# A nanobody against a PadR family regulator

The starting design is a 124-residue nanobody that sets its CDR2 and CDR3 loops against a PadR family transcriptional regulator from the TACK group of archaea. Structures and outcomes here all come from computation, with no assay behind them.

Target sequence: MAYERFVRKLTKENLWLYVIRVLKDKPMYGYEVKKAIKERFKFSPSTVTVYAVLYKMSREGLIRKIKSDGDTYYTLTEKGIEEFNKAKLFIDSLRNELFKN

Starting nanobody: QVQLVESGGGLVQAGDSLRVSCAGSGFRTDDALMGWFRQAPGKEREFVASIFGKNIKLYADSVRGRFTISRDNAESMMYLQMNSLKPEDTAVYYCAANRKFSGVMNSESSFKYWGQGTQVTVSS

Here is the predicted structure of the unmutated complex.
Amino acid sequence: MAYERFVRKLTKENLWLYVIRVLKDKPMYGYEVKKAIKERFKFSPSTVTVYAVLYKMSREGLIRKIKSDGDTYYTLTEKGIEEFNKAKLFIDSLRNELFKN
Amino acid sequence: QVQLVESGGGLVQAGDSLRVSCAGSGFRTDDALMGWFRQAPGKEREFVASIFGKNIKLYADSVRGRFTISRDNAESMMYLQMNSLKPEDTAVYYCAANRKFSGVMNSESSFKYWGQGTQVTVSS
Repeated sequence: MAYERFVRKLTKENLWLYVIRVLKDKPMYGYEVKKAIKERFKFSPSTVTVYAVLYKMSREGLIRKIKSDGDTYYTLTEKGIEEFNKAKLFIDSLRNELFKN
Repeated sequence: QVQLVESGGGLVQAGDSLRVSCAGSGFRTDDALMGWFRQAPGKEREFVASIFGKNIKLYADSVRGRFTISRDNAESMMYLQMNSLKPEDTAVYYCAANRKFSGVMNSESSFKYWGQGTQVTVSS
């Protein structure tokens, strides 16, 4: 269905947006990121998907890993904030153009 | 009222160690972001190290392995232990903090409160 596909494309297939949004609140370990996304945005990505996205975002320089007492925490970089703000501007513009009367 | 007061700066020789301290009143240390920045003459202020909560620490590449950030919640203190000091570490060192985390651990915009700075001078 078109609407269900639209939601999937904007949530699970663009999970990086939601990862950045929750990391704006504090540094988190990977399971904490998964839990925060479910709580805040009411969709539940799989554990495998979350860690795959965290790995890719780290490779792209959007987030940084910090090792602390045997745990790996994730936190934002300035590049991650910049990319998030570009997406925000795009979404704002798209909303206006698609739905304005 | 939030106040940050640095101490412990001074003149040392290359290779020496120095510990600078930051006393912070009115903070909740559990949820605070705290950090150190420095400004050398004629340069922009740059990130040195930051700590979130008890033990989540980030360092600038130029100081990694030589500097250690720590905090003592019972004393409301933050410290920067600086080992193997080099002349290029010469700067005014600023303590900085925010009661609430706001995104990026090493960005100046993440820190709302700033101390007056303490001078560290490393002679060759």

Numbering is sequential along each chain and follows no antibody scheme. The binder's Phe52 and Phe101 meet the target where a helix runs into a loop, from Lys24 to Pro27. Binder residues Asn55, Ile56, Leu58 and Met105 lie along the target's strands, around Arg64, Ile66, Ser68, Tyr73 and Thr75, while binder Val104 rests on target Thr77.

## The Pro27 loop and the neighboring strands

Trial 1 makes the substitution F52Y, at a CDR2 ring that rests on target Lys26 and Pro27. Relative to the starting design, this gives an equivalent predicted binder, and it is not kept. Tyrosine holds the same contacts, so the ring probably does the work and the hydroxyl adds little.

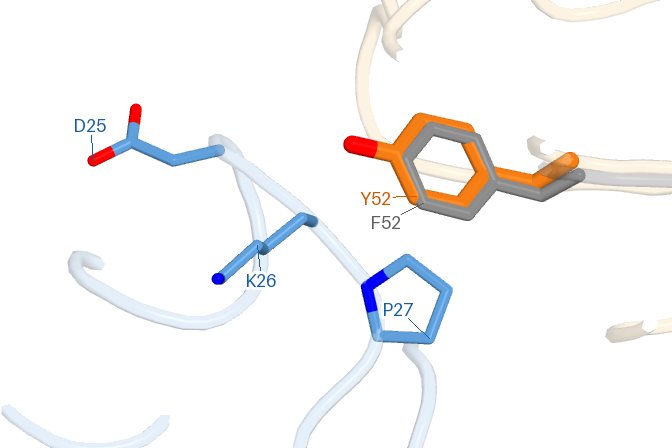
F52Y beside target Asp25, Lys26 and Pro27, with the old side chain in gray, the new one in orange and target residues in blue. These views use one predicted model apiece and draw its polar contacts as dashes; the discussion ignores those that don't recur across predictions.

Trial 2, G103Y, replaces a CDR3 glycine that only grazes target Leu23, Lys24, Thr75 and Leu76. The variant is predicted to perform far worse than the starting design. The ring does reach target Lys24 and Ile81, but its bulk may keep the loop from settling.

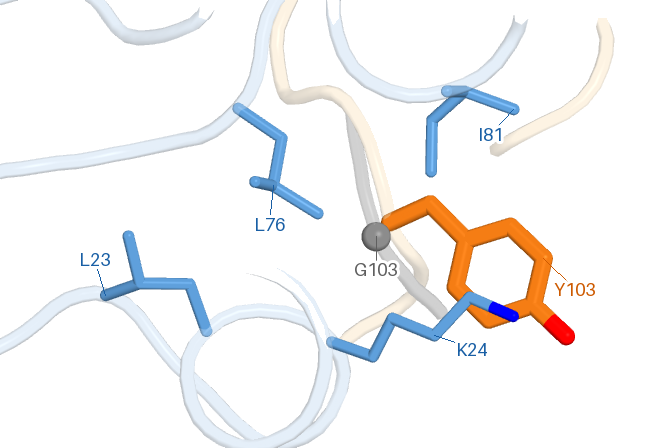
G103Y with target Leu23, Lys24, Leu76 and Ile81.

Trial 3, V104H, changes the valine lying on target Thr77. The computed result is a large loss of binding. No reliable pose emerges, so I can only suggest that a larger, polar ring fits poorly where a compact aliphatic group sat.

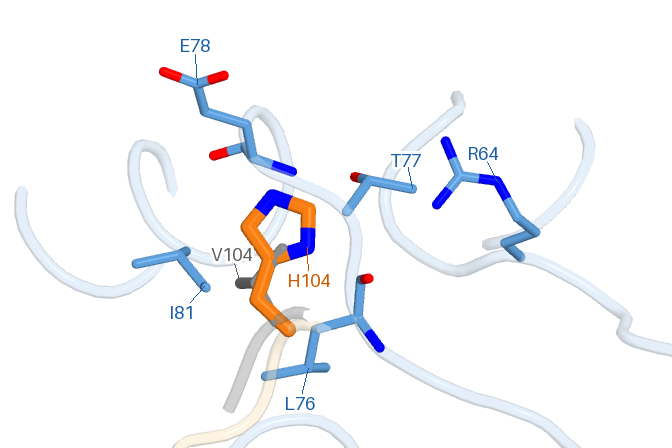
V104H near target Arg64, Leu76, Thr77, Glu78 and Ile81.

Trial 4 pairs M105I with N106S; the methionine packs against target Ile66 and Thr75, and the asparagine brushes Arg64. Together they are expected to make binding much weaker. The complex cannot be placed with confidence. Isoleucine may lack methionine's reach, but the two effects cannot be separated.

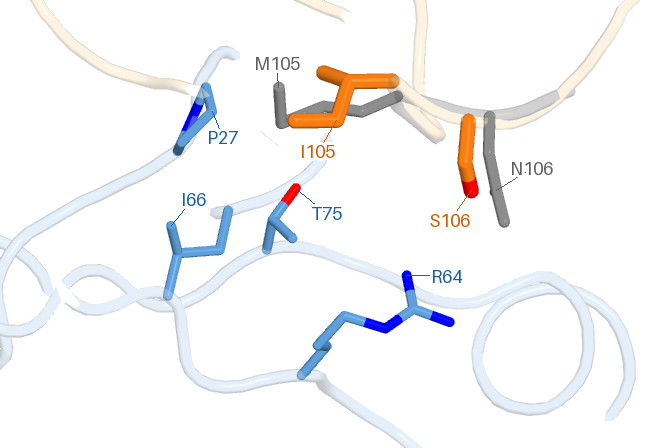
M105I and N106S with target Pro27, Arg64, Ile66 and Thr75.

Trial 5, G103R, returns to the glycine skimming target Leu23, Lys24, Thr75 and Leu76. Applied to the starting design, it disfavors predicted binding. Arginine makes only glancing contact with target Leu23, Lys24, Leu76 and Ile81. Taken with the tyrosine result, this suggests the loop needs glycine's small size or backbone freedom.

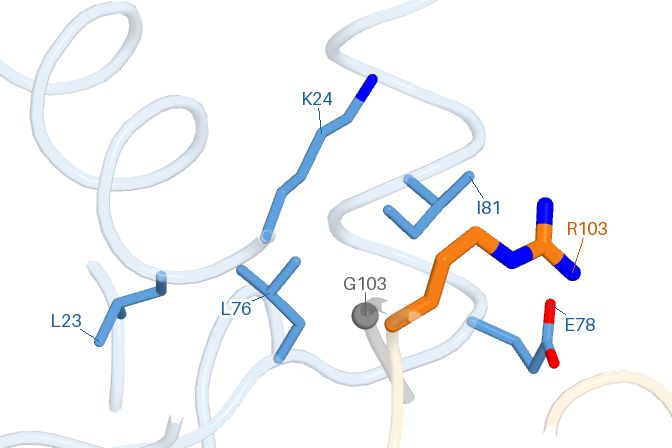
G103R among target Leu23, Lys24, Leu76, Glu78 and Ile81.

Trial 6, F101I, replaces the ring that spans target Lys24 through Pro27. It yields a much poorer binder in the prediction. Isoleucine retains only Lys26 and Pro27, and although binder Met105 picks up Pro27, binder Asn55 loses its hydrogen bond to target Asp69. A short, branched side chain apparently cannot cover this stretch.

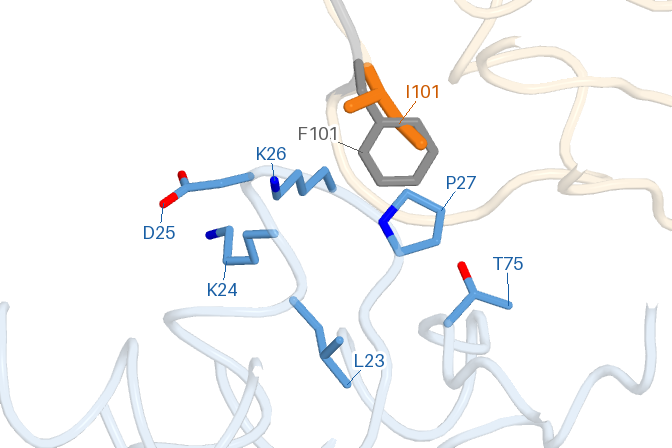
F101I against target Leu23 through Pro27 and Thr75.

Trial 7, F52K, changes the other ring on target Lys26 and Pro27. This variant is predicted to fare far worse than the starting design, and it has no dependable pose. Lysine gives up the flat face that suits proline and would bring positive charge near target Lys26; either could be costly.

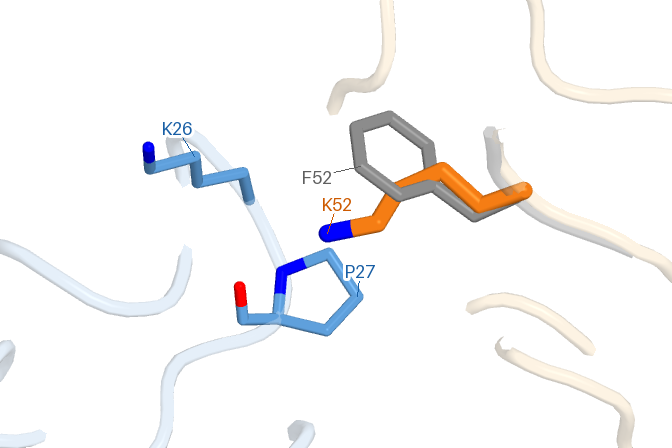
F52K, laid onto the earlier design's pose, with target Lys26 and Pro27.

Trial 8, F101Y, adds a hydroxyl to the ring covering target Lys24 through Pro27. The prediction is a gain in binding, and this becomes the best design so far. Tyrosine keeps all of that packing, and binder Gly103 now forms a backbone-to-backbone hydrogen bond with target Leu76. The hydroxyl has no evident partner, so the benefit may come from a better-seated CDR3.

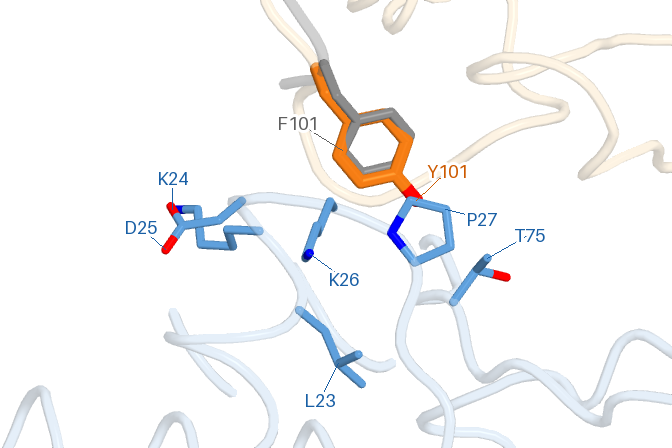
F101Y against target Leu23 through Pro27 and Thr75.

## CDR3 from Glu78 to Lys24

Trial 9, S107M, replaces a serine that packs against target Glu78 and hydrogen-bonds to it. The variant is expected to bind less tightly than the best design so far. Methionine keeps the packing without the hydrogen bond, though that alone need not explain the drop.

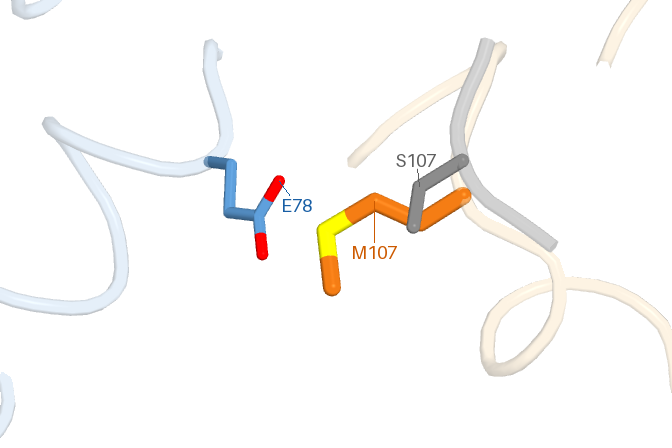
S107M beside target Glu78.

Trial 10, Y101Q, exchanges the tyrosine on target Lys24 through Pro27 for an amide. In the model it disfavors binding. Glutamine only brushes Lys24 and Asp25, and the bond from binder Gly103 to target Leu76 disappears, although binder Val104 gains contact with target Glu78. As with isoleucine, the missing aromatic face is the likely cause.

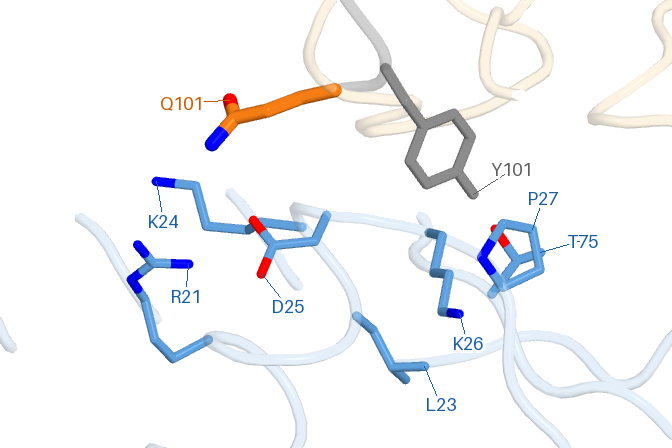
Y101Q with target Arg21, Leu23 through Pro27, and Thr75.

## The strand surface from Arg64 to Leu76

Trial 11 combines L58W, at a leucine resting on target Arg64 and Ile66, with G103N, at the glycine bonded to Leu76. The pair makes a far poorer predicted binder than the best design so far. No trustworthy pose results. Losing glycine fits the earlier pattern, but tryptophan's share is unknown.

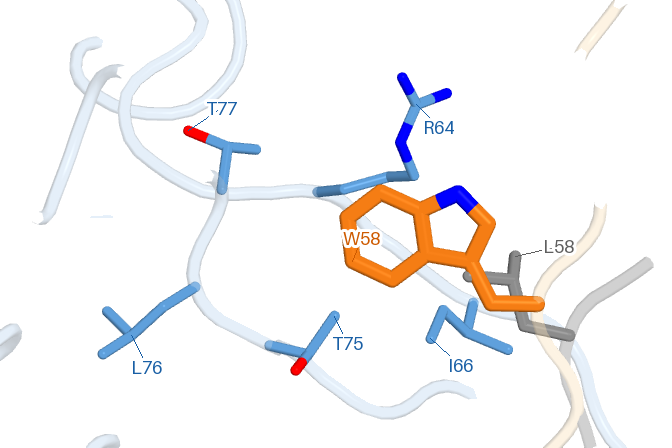
L58W with target Arg64, Ile66, Thr75, Leu76 and Thr77.

Trial 12 combines G103R and M105F, changing the glycine bonded to target Leu76 and the methionine on Thr75. The variant is predicted to perform far worse, again without a reliable pose. Arginine was already unfavorable alone in the starting design, so phenylalanine cannot be judged separately.

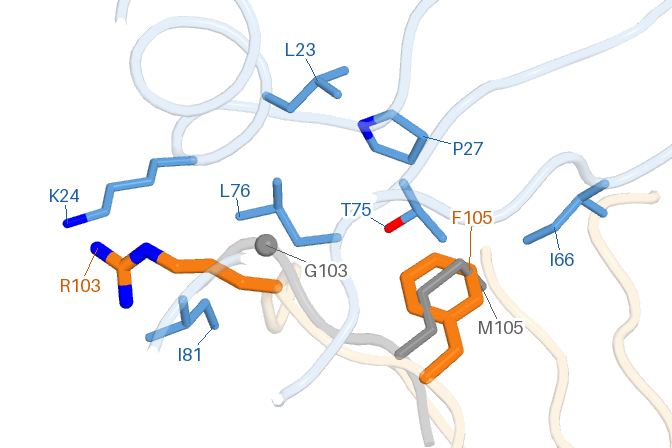
G103R and M105F with target Leu23, Lys24, Pro27, Ile66, Thr75, Leu76 and Ile81.

Trial 13, L58D, puts an acid in place of the leucine against target Arg64 and Ile66. The computed outcome is a gain, and Asp58 joins Tyr101 in the best design so far. Aspartate forms a salt bridge with Arg64 while still touching Ile66. Binder Lys57 also gains a backbone hydrogen bond to target Ser68, and binder Asn106 packs against Arg64. Pairing the arginine's charge probably suits this spot better than hydrophobic contact alone.

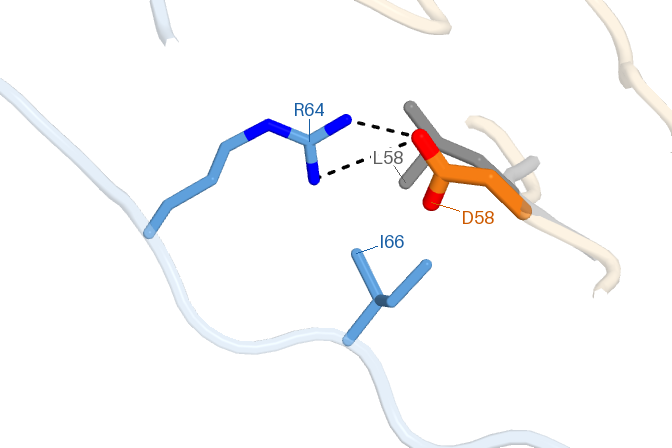
L58D with target Arg64 and Ile66.

## The rim of the interface

Trial 14 makes N55H and K57H. Both original residues form backbone hydrogen bonds to target Ser68, and Asn55 also bonds to Asp69. The variant is expected to bind about as tightly as the best design so far and is set aside. Both backbone bonds survive, and His57 adds packing and another hydrogen bond to Ser68. The Asp69 bond is lost, as is binder Asn106's contact with target Arg64, so the changes may cancel.

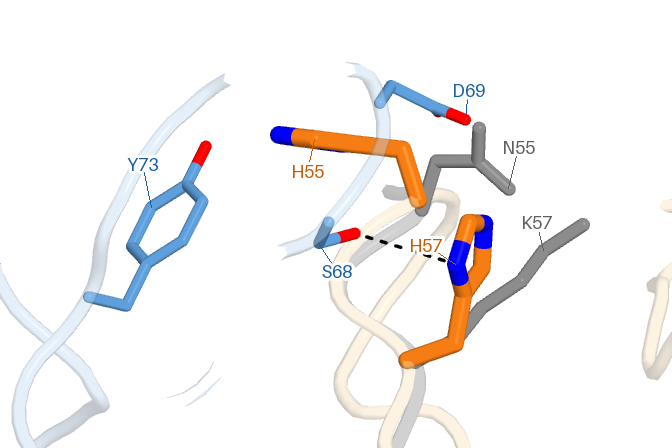
N55H and K57H near target Ser68, Asp69 and Tyr73.

Trial 15, S102D, changes a serine in light contact with target Lys24, Leu76 and Ile81. It is predicted to be neutral for binding and is not kept. Aspartate stays just as peripheral and forms no salt bridge with Lys24, which probably explains why its charge buys nothing.

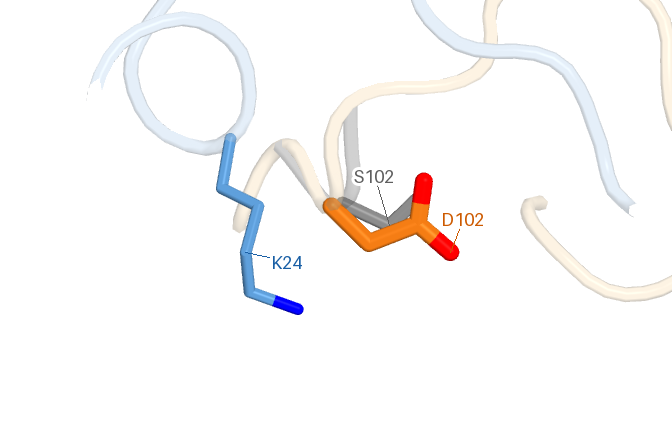
S102D near target Lys24.

Trial 16, S107L, revisits the serine hydrogen-bonded to target Glu78. It gives an equivalent predicted binder, and serine stays. Leucine packs against Glu78 without the hydrogen bond, and binder Asn106 comes off target Arg64. The bond therefore looks dispensable here. The contacts do not explain why methionine did worse, and it was tried before Asp58 was present.

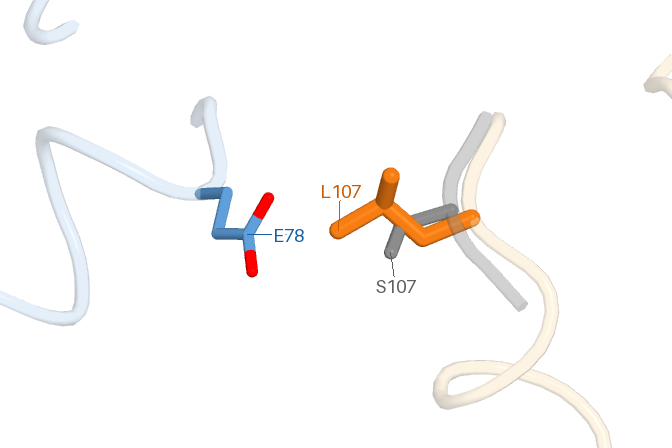
S107L beside target Glu78.

## CDR1 and CDR2 around Pro27 and Ser68

Trial 17 combines D31P, at a CDR1 residue with no persistent target contact, and F52Y, at the ring on target Lys26 and Pro27. The variant is predicted to outperform the best design so far, and both substitutions are carried forward. Pro31 makes no lasting contact either and Tyr52 packs as before, so the contacts offer no explanation. Proline might stiffen CDR1, but it was never tried alone, and F52Y was neutral only in an earlier background. Neither can take the credit.

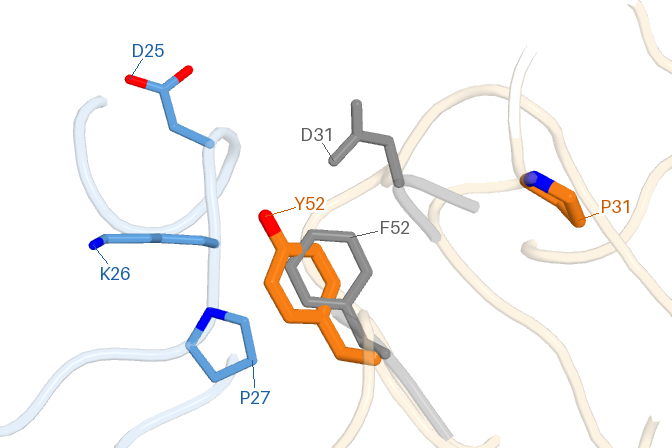
D31P and F52Y with target Asp25, Lys26 and Pro27.

Trial 18, N55K, replaces an asparagine now held only by its backbone hydrogen bond to target Ser68. The prediction is essentially no change in binding, so asparagine stays. Lysine preserves that bond, and binder Asn106 gains a hydrogen bond to target Arg64. A backbone contact plausibly leaves the side chain free to vary.

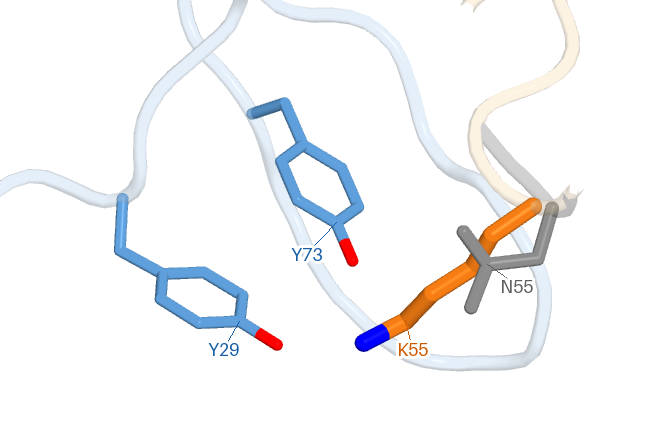
N55K with target Tyr29 and Tyr73.

## What this target wants

The best design overall comes from trial 17 and carries D31P, F52Y, L58D and F101Y. It is predicted to bind far better than the starting design, with a confidently modelled interface.

Final nanobody: QVQLVESGGGLVQAGDSLRVSCAGSGFRTDPALMGWFRQAPGKEREFVASIYGKNIKDYADSVRGRFTISRDNAESMMYLQMNSLKPEDTAVYYCAANRKYSGVMNSESSFKYWGQGTQVTVSS

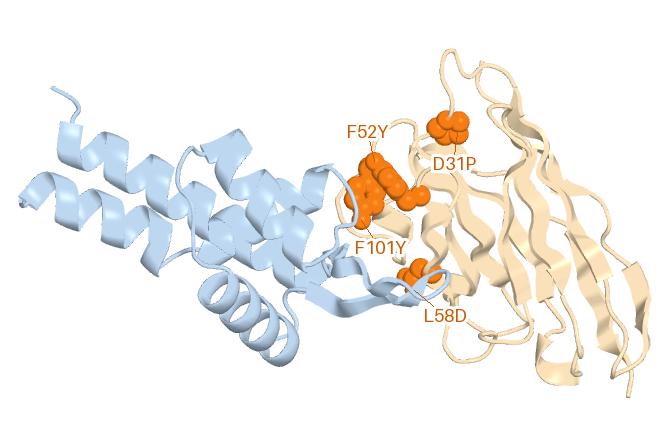
The whole final complex, with the target in pale blue, the binder in pale orange and side chains that differ from the start as orange spheres.

The predictions favor aromatic rings at binder positions 52 and 101 to cover the target's Lys24 to Pro27 stretch: phenylalanine or tyrosine at 52, and preferably tyrosine at 101. They favor aspartate at 58 to pair with target Arg64, and glycine at 103, whose backbone meets target Leu76. Binder Val104 and Met105 are best left packing against the target's strands and Thr77, although Met105 was only changed alongside other residues. Pro31 is favored in combination with Tyr52.

Binder positions 55, 57 and 102 look more forgiving, with CDR2 holding target Ser68 through backbone hydrogen bonds, and 107 accepts serine or leucine. The predictions argue against losing either aromatic ring, adding bulk at 103, or placing histidine at 104 or methionine at 107.